# Designing a minibinder for the Lactobacillus toxin RelE

The target is the addiction module toxin RelE from Lactobacillus.

Target sequence: MYEVFPEDTFIRDADHWSKVIPELWDEIDAVVAVMMETGNVPEEYNPHLLDNSNLNYAGYLEFHLLDGKVDLLVIYTKNSKKYTFRLVRLGSHQELIHNELK

Starting minibinder sequence: MKVVGADARAVRKGGRRVELRVSVTLSDGSVRRYREPFRIRVREETIEFRLQVFLFRSLERLKRAEPGLVTDEEIKRLVEEWVERQRAARQ

Computed backbone of the complex, before any changes:
């Protein structure tokens, strides 16, 4: 139903974190499968809009991975007209939201 | 010598076991090949998602191992072309 496209930045981020979190790609697969089937991120991942214009990625969406055991989130976009998601970044809240991006 | 093309496909190994395969063609006609196992844990639709990931990762690995064969811009283009071929094939 929906397509999910990982951006190159997301893939690099995920590969980096998978070196210390061996189950990471399995968790990504699980959430991606639901996103494809339903057009939504499951509530258990706490999806929400980033709406603070003083911080990075204002206007993007985020969801949290690993049940909050690690501060790890995915930055993503949704296009309901094209039935697509784009996975943009993966990392800690401090790394992605608060620090200056390159 | 330069990368002139790249492709990714999945081969069923039985049940939910799949082998993801990438082939990268160079201008001298040689081919670099990459493979990894993948187990479908949820849905078959994730195979194409993982092929896209593996294609990108394989091209990045090649860039690192053999400098000068491909640039970051070319990797992005090759992956985008592959995605478009998959969309066309579904039509």
């Amino acid at each position: 139903m929906y397509e999910v496209f990982p951006e190159d930045t997301f893939i690099r981020d995920a590969d980096h974190w998978s070196k210390v979190i061996p189950e990471l790609w399995d968790e990504i697969d699980a959430v991606v499968a639901v996103m494809m089937e339903t057009g939504n991120v499951p509530e258990e991942y706490n999806p929400h809009l980033l709406d603070n214009s003083n911080l990075n990625y204002a206007g993007y969406l985020e969801f949290h991975l690993l049940d909050g055991k690690v501060d790890l989130l995915v930055i993503y976009t949704k296009n309901s007209k094209k039935y697509t998601f784009r996975l943009v970044r993966l990392g800690s809240h401090q790394e992605l939201i608060h620090n200056e991006l390159k | 010598m330069k990368v002139v093309g790249a492709d990714a496909r999945a081969v069923r190994k039985g049940g939910r076991r799949v082998e993801l395969r990438v082939s990268v063609t160079l201008s001298d006609g040689s081919v670099r090949r990459y493979r990894e196992p993948f187990r479908i844990r949820v849905r078959e639709e994730t195979i194409e998602f993982r092929l896209q990931v593996f294609l990108f990762r394989s091209l990045e690995r090649l860039k690192r191992a053999e400098p000068g064969l491909v640039t970051d811009e070319e990797i992005k283009r090759l992956v985008e072309e592959w995605v478009e071929r998959q969309r066309a094939a579904r039509q």

All structures and binding outcomes here are computed predictions, not laboratory measurements.

## The binder's first helix

Introduced into the starting binder, Glu45Ser is a predicted improvement for binding. Glu45, in the first helix, only grazes the target's Met36, and serine lightly brushes both Met36 and Glu37. The benefit may come from removing a negative charge near the acidic Glu37. Ser45 is carried forward into the best design so far, on which each new step builds.

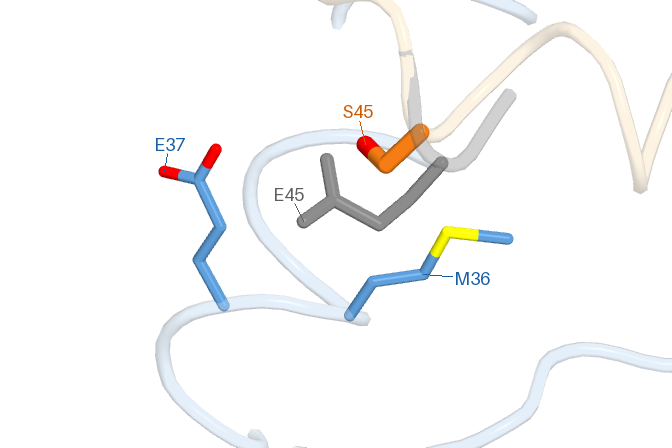
Glu45Ser beside the target's Met36 and Glu37, with the old side chain in gray, the new one in orange and target residues in blue. Throughout, dashed lines are the polar contacts of just the one model drawn; the text goes by what most predictions agree on, which may be fewer bonds.

When Arg50Glu is introduced, the modelled complex is much weaker. Arg50 lies against the target's Trp25 and forms a salt bridge with Asp29, whereas the variant has no reliable bound arrangement. Reversing the charge probably turns attraction to Asp29 into repulsion. Arginine stays.

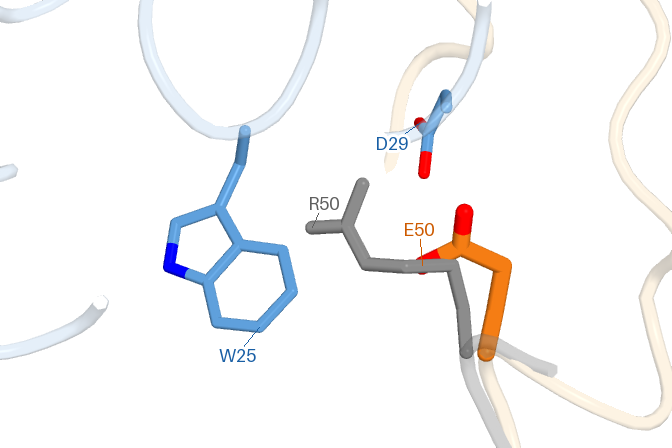
Arg50Glu overlaid on the earlier design's pose, with the target's Trp25 and Asp29.

For Phe49Asn, the predicted consequence is a large loss in binding. Phe49 nestles among the target's Val4, Pro6, Trp25, Ile28, Val32 and Leu87. With asparagine, the binder cannot be placed with confidence. A small polar amide presumably cannot fill this hydrophobic pocket, so phenylalanine remains.

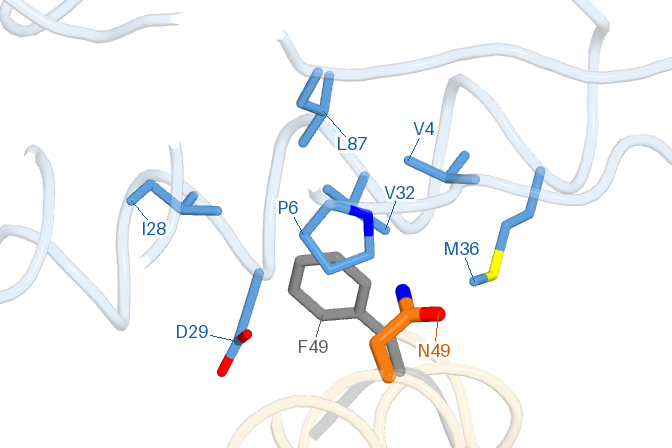
Phe49Asn overlaid on the earlier design's pose, among target residues including Val4, Pro6, Ile28, Val32 and Leu87.

In this binder, Phe56Arg is a predicted setback. Phe56 rests on the target's Asp8 and Ile11. Arginine keeps the Ile11 contact and hydrogen-bonds to the backbone of Pro6. Elsewhere, the binder's Gln52 gains contacts, but its Thr46 leaves the target's Ala33 and its Glu60 loses a salt bridge to Arg12. A charged group may simply be a poor cover for the nonpolar Ile11. The substitution is dropped.

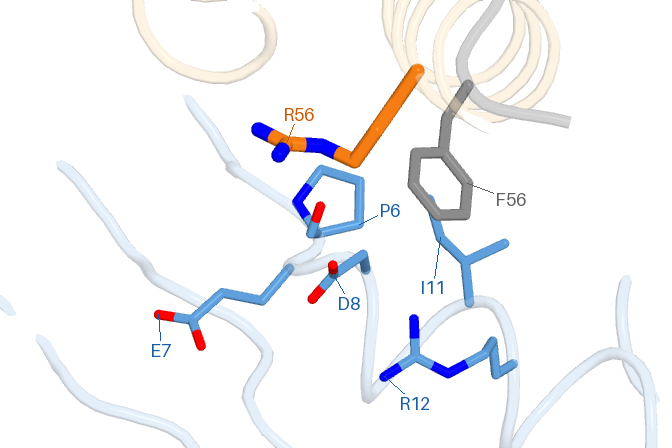
Phe56Arg near the target's Pro6, Asp8, Ile11 and Arg12.

With Gln52His, the modelled complex is tighter. Both side chains lean on the target's Pro6, and a flat imidazole ring may fit against proline better than a flexible amide does. The binder's Arg87 also gains contact with the target's Phe5, though its Glu48 comes close to the like-charged Glu3. His52 joins the best design so far.

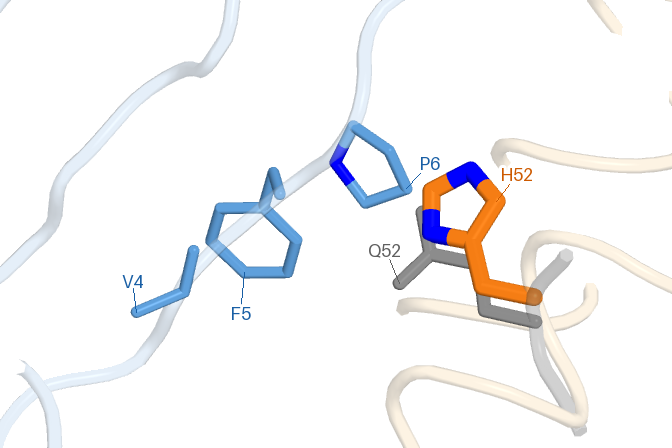
Gln52His beside the target's Val4, Phe5 and Pro6.

## The second helix and the loop

Arg90Lys makes no real difference to predicted binding. From the binder's second helix, either side chain forms a salt bridge with the target's Glu3, so both positive groups seem adequate. Arg90 is retained.

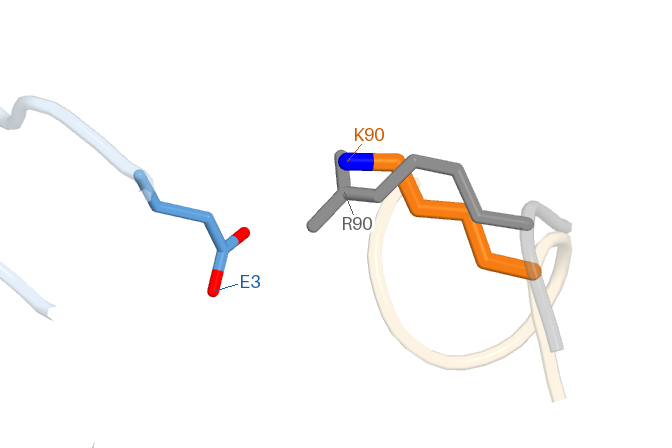
Arg90Lys opposite the target's Glu3.

Introduced into the binder's loop, Arg41Ala is a neutral change for predicted binding. Arg41 touches the target's Asp26 and forms a salt bridge with it, while alanine makes no lasting contact. The bridge appears dispensable, perhaps offset by the binder's Arg50 settling against Asp29. With nothing gained, the design keeps Arg41.

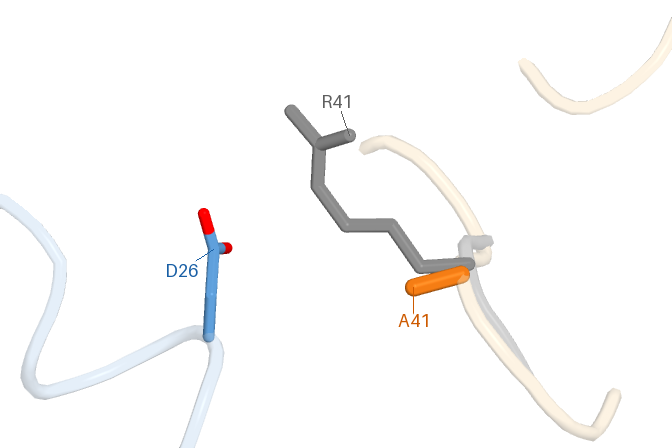
Arg41Ala near the target's Asp26.

When Lys76Glu is introduced, the modelled complex is about as tight as before. Lys76, in the second helix, pairs with the target's Asp8, and glutamate finds no stable partner. The bridge from the binder's Arg90 to Glu3 disappears too. Unlike at position 50, charge reversal is tolerated, possibly because glutamate can stay clear of the target here. It is not adopted.

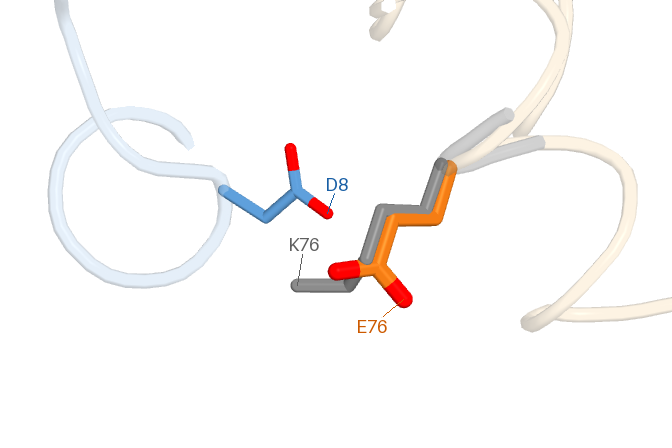
Lys76Glu near the target's Asp8.

Arg43Lys brings neither gain nor loss in computed binding. In the loop, lysine reproduces arginine's contact with the target's Ala33 and its salt bridge to Glu37. Arg43 stays.

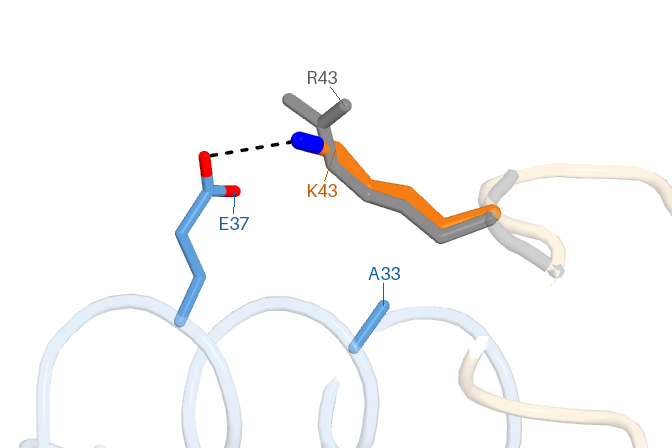
Arg43Lys beside the target's Ala33 and Glu37.

Placed in the second helix, Val83Leu is predicted to be neutral. Valine and leucine both offer a nonpolar surface to the target's Phe5, although with leucine the binder's Arg87 loses touch with that ring. The extra carbon earns nothing evident, and Val83 remains.

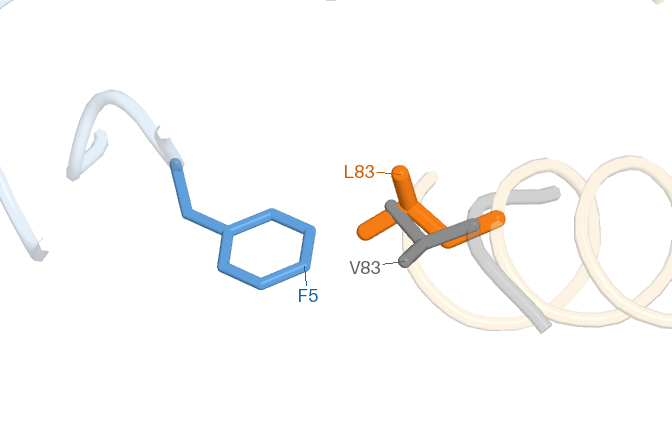
Val83Leu against the target's Phe5.

## Where the first helix meets the target's Val32 and Ala33

When Thr46Ile is introduced, the predicted complex is tighter. Threonine touches the target's Ala33, whereas isoleucine sits against Asp29 and Val32, part of the pocket that holds the binder's Phe49. The binder's Val42 also reaches Asp29, and His52 replaces Arg87 against the target's Phe5. Trading a hydroxyl for hydrocarbon probably extends the hydrophobic core of the interface. Ile46 is carried forward.

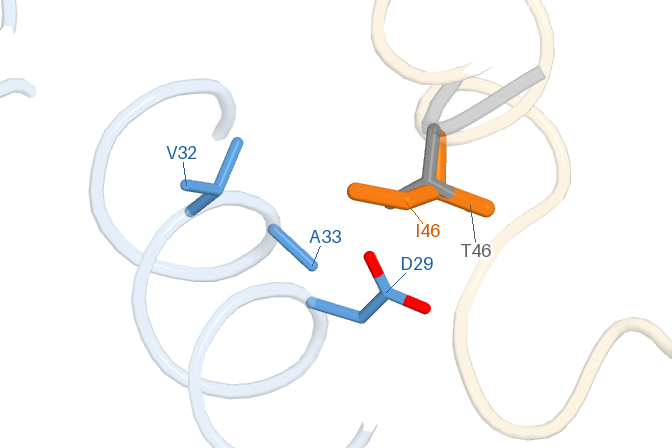
Thr46Ile beside the target's Asp29, Val32 and Ala33.

Ile46Val leaves computed binding essentially unchanged. Valine keeps the contact with the target's Asp29 and touches Ala33 instead of Val32. Since valine is close to threonine in shape, this suggests that nonpolar character matters more than isoleucine's extra length. The best design so far keeps Ile46.

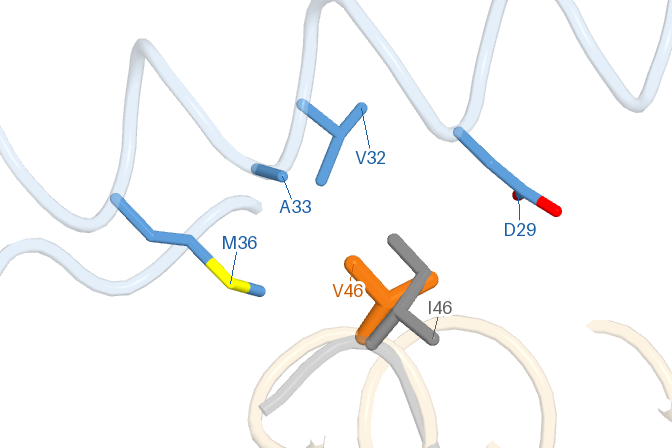
Ile46Val near the target's Asp29, Val32, Ala33 and Met36.

Introduced next door, Ser45Phe is a neutral change in the predictions. Serine only skims the target's Met1 and Met36, while phenylalanine lies against both, plus Ala33 and Glu37. More contact need not mean better binding. That two such different uncharged residues fare alike fits the idea that glutamate's charge was the drawback. Ser45 stays.

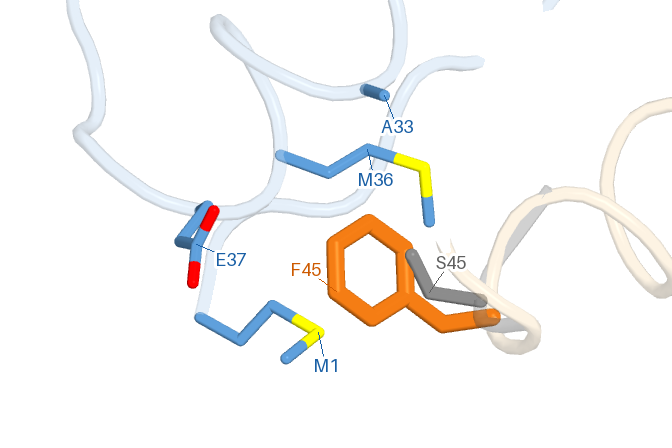
Ser45Phe among the target's Met1, Ala33, Met36 and Glu37.

With Ile46Lys, the modelled complex is far weaker. Lysine touches the target's Asp29 without forming a salt bridge and gives up isoleucine's contact with Val32. The binder's Val42 also parts from Asp29, and its Arg50 from Trp25. Even beside an aspartate, a positive charge seems a poor replacement for nonpolar packing, and it is discarded.

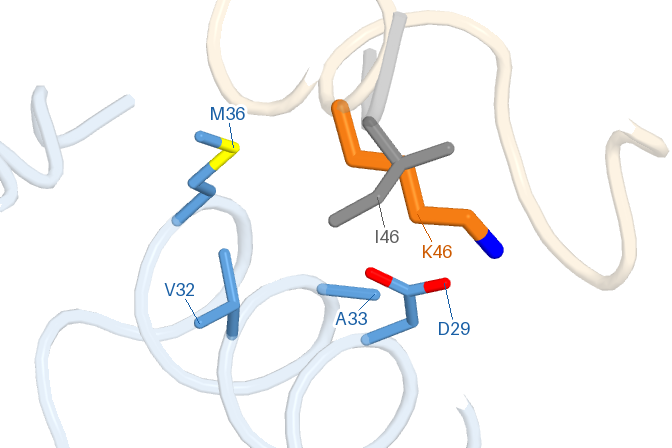
Ile46Lys near the target's Asp29, Val32, Ala33 and Met36.

The predicted consequence of Ile46Ser is a large loss in binding. Serine holds neither of isoleucine's contacts with the target's Asp29 and Val32, and the binder's Val42 again leaves Asp29. It is probably too small and polar to cover this patch. Ile46 remains.

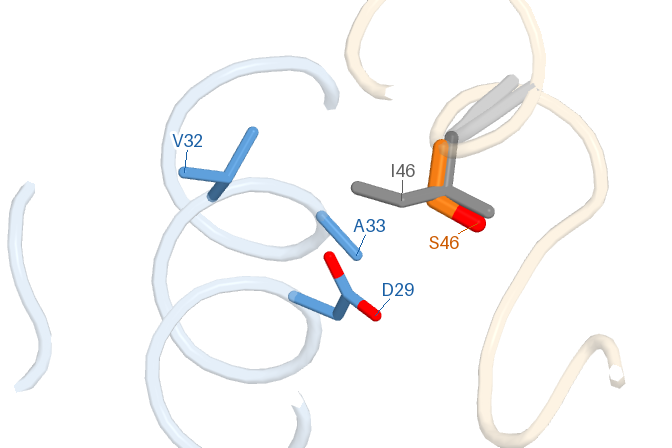
Ile46Ser beside the target's Asp29, Val32 and Ala33.

## The first helix over the target's Ile11

In this binder, Phe56Leu is neutral for predicted binding. Leucine keeps phenylalanine's contacts with the target's Asp8 and Ile11, exchanging Arg12 for Glu7. The binder's Glu60 loses its bridge to Arg12, as it did with Phe56Arg, so that loss alone is unlikely to explain arginine's setback. The position seems to prefer a hydrophobic side chain, aromatic or not. Phe56 is retained.

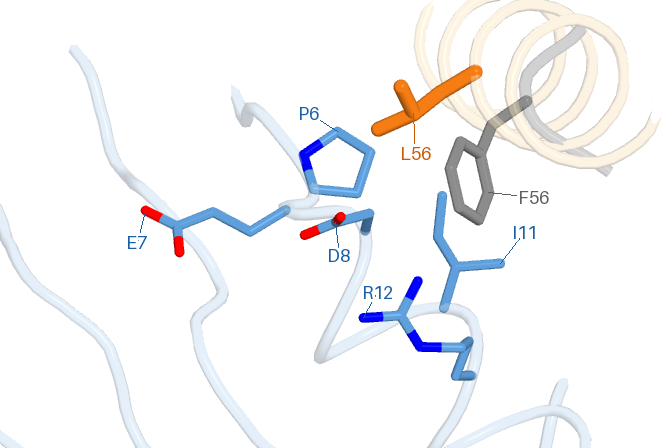
Phe56Leu near the target's Glu7, Asp8, Ile11 and Arg12.

## What RelE wants from a binder

The best design overall carries Glu45Ser + Gln52His + Thr46Ile. It has a confidently modelled interface and is predicted to bind far better than the starting binder.

Final sequence: MKVVGADARAVRKGGRRVELRVSVTLSDGSVRRYREPFRIRVRESIIEFRLHVFLFRSLERLKRAEPGLVTDEEIKRLVEEWVERQRAARQ

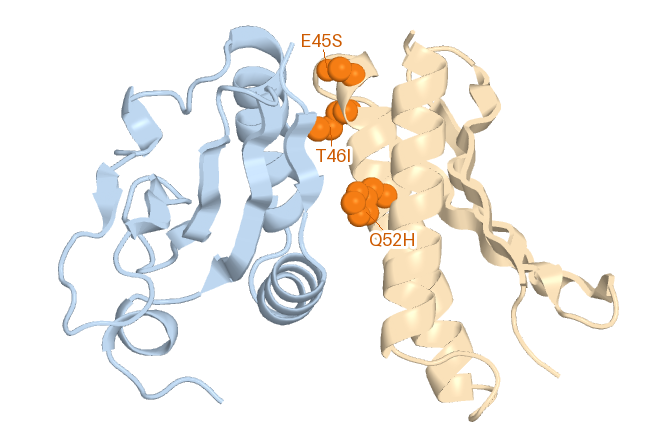
The whole final complex, with the target in pale blue, the binder in pale orange and side chains that differ from the start as orange spheres.

The predictions favor an interface carried by the binder's first helix. They call for a large hydrophobic residue at 49, with phenylalanine filling the pocket around the target's Trp25, Ile28 and Val32, and for arginine at 50 facing Asp29. Beside these, they favor isoleucine or valine at binder position 46, histidine over glutamine at 52 against the target's Pro6, and phenylalanine or leucine at 56 over Ile11. Position 45 does better uncharged, whether small or large.

The second helix and loop look more forgiving. Lysine can stand in at binder positions 43 and 90, leucine fits at 83, and the salt bridges from 41 and 76 can each be spared. What the predictions warn against is polar or charged side chains at the hydrophobic positions 46, 49 and 56, and negative charge at 45 or, above all, at 50.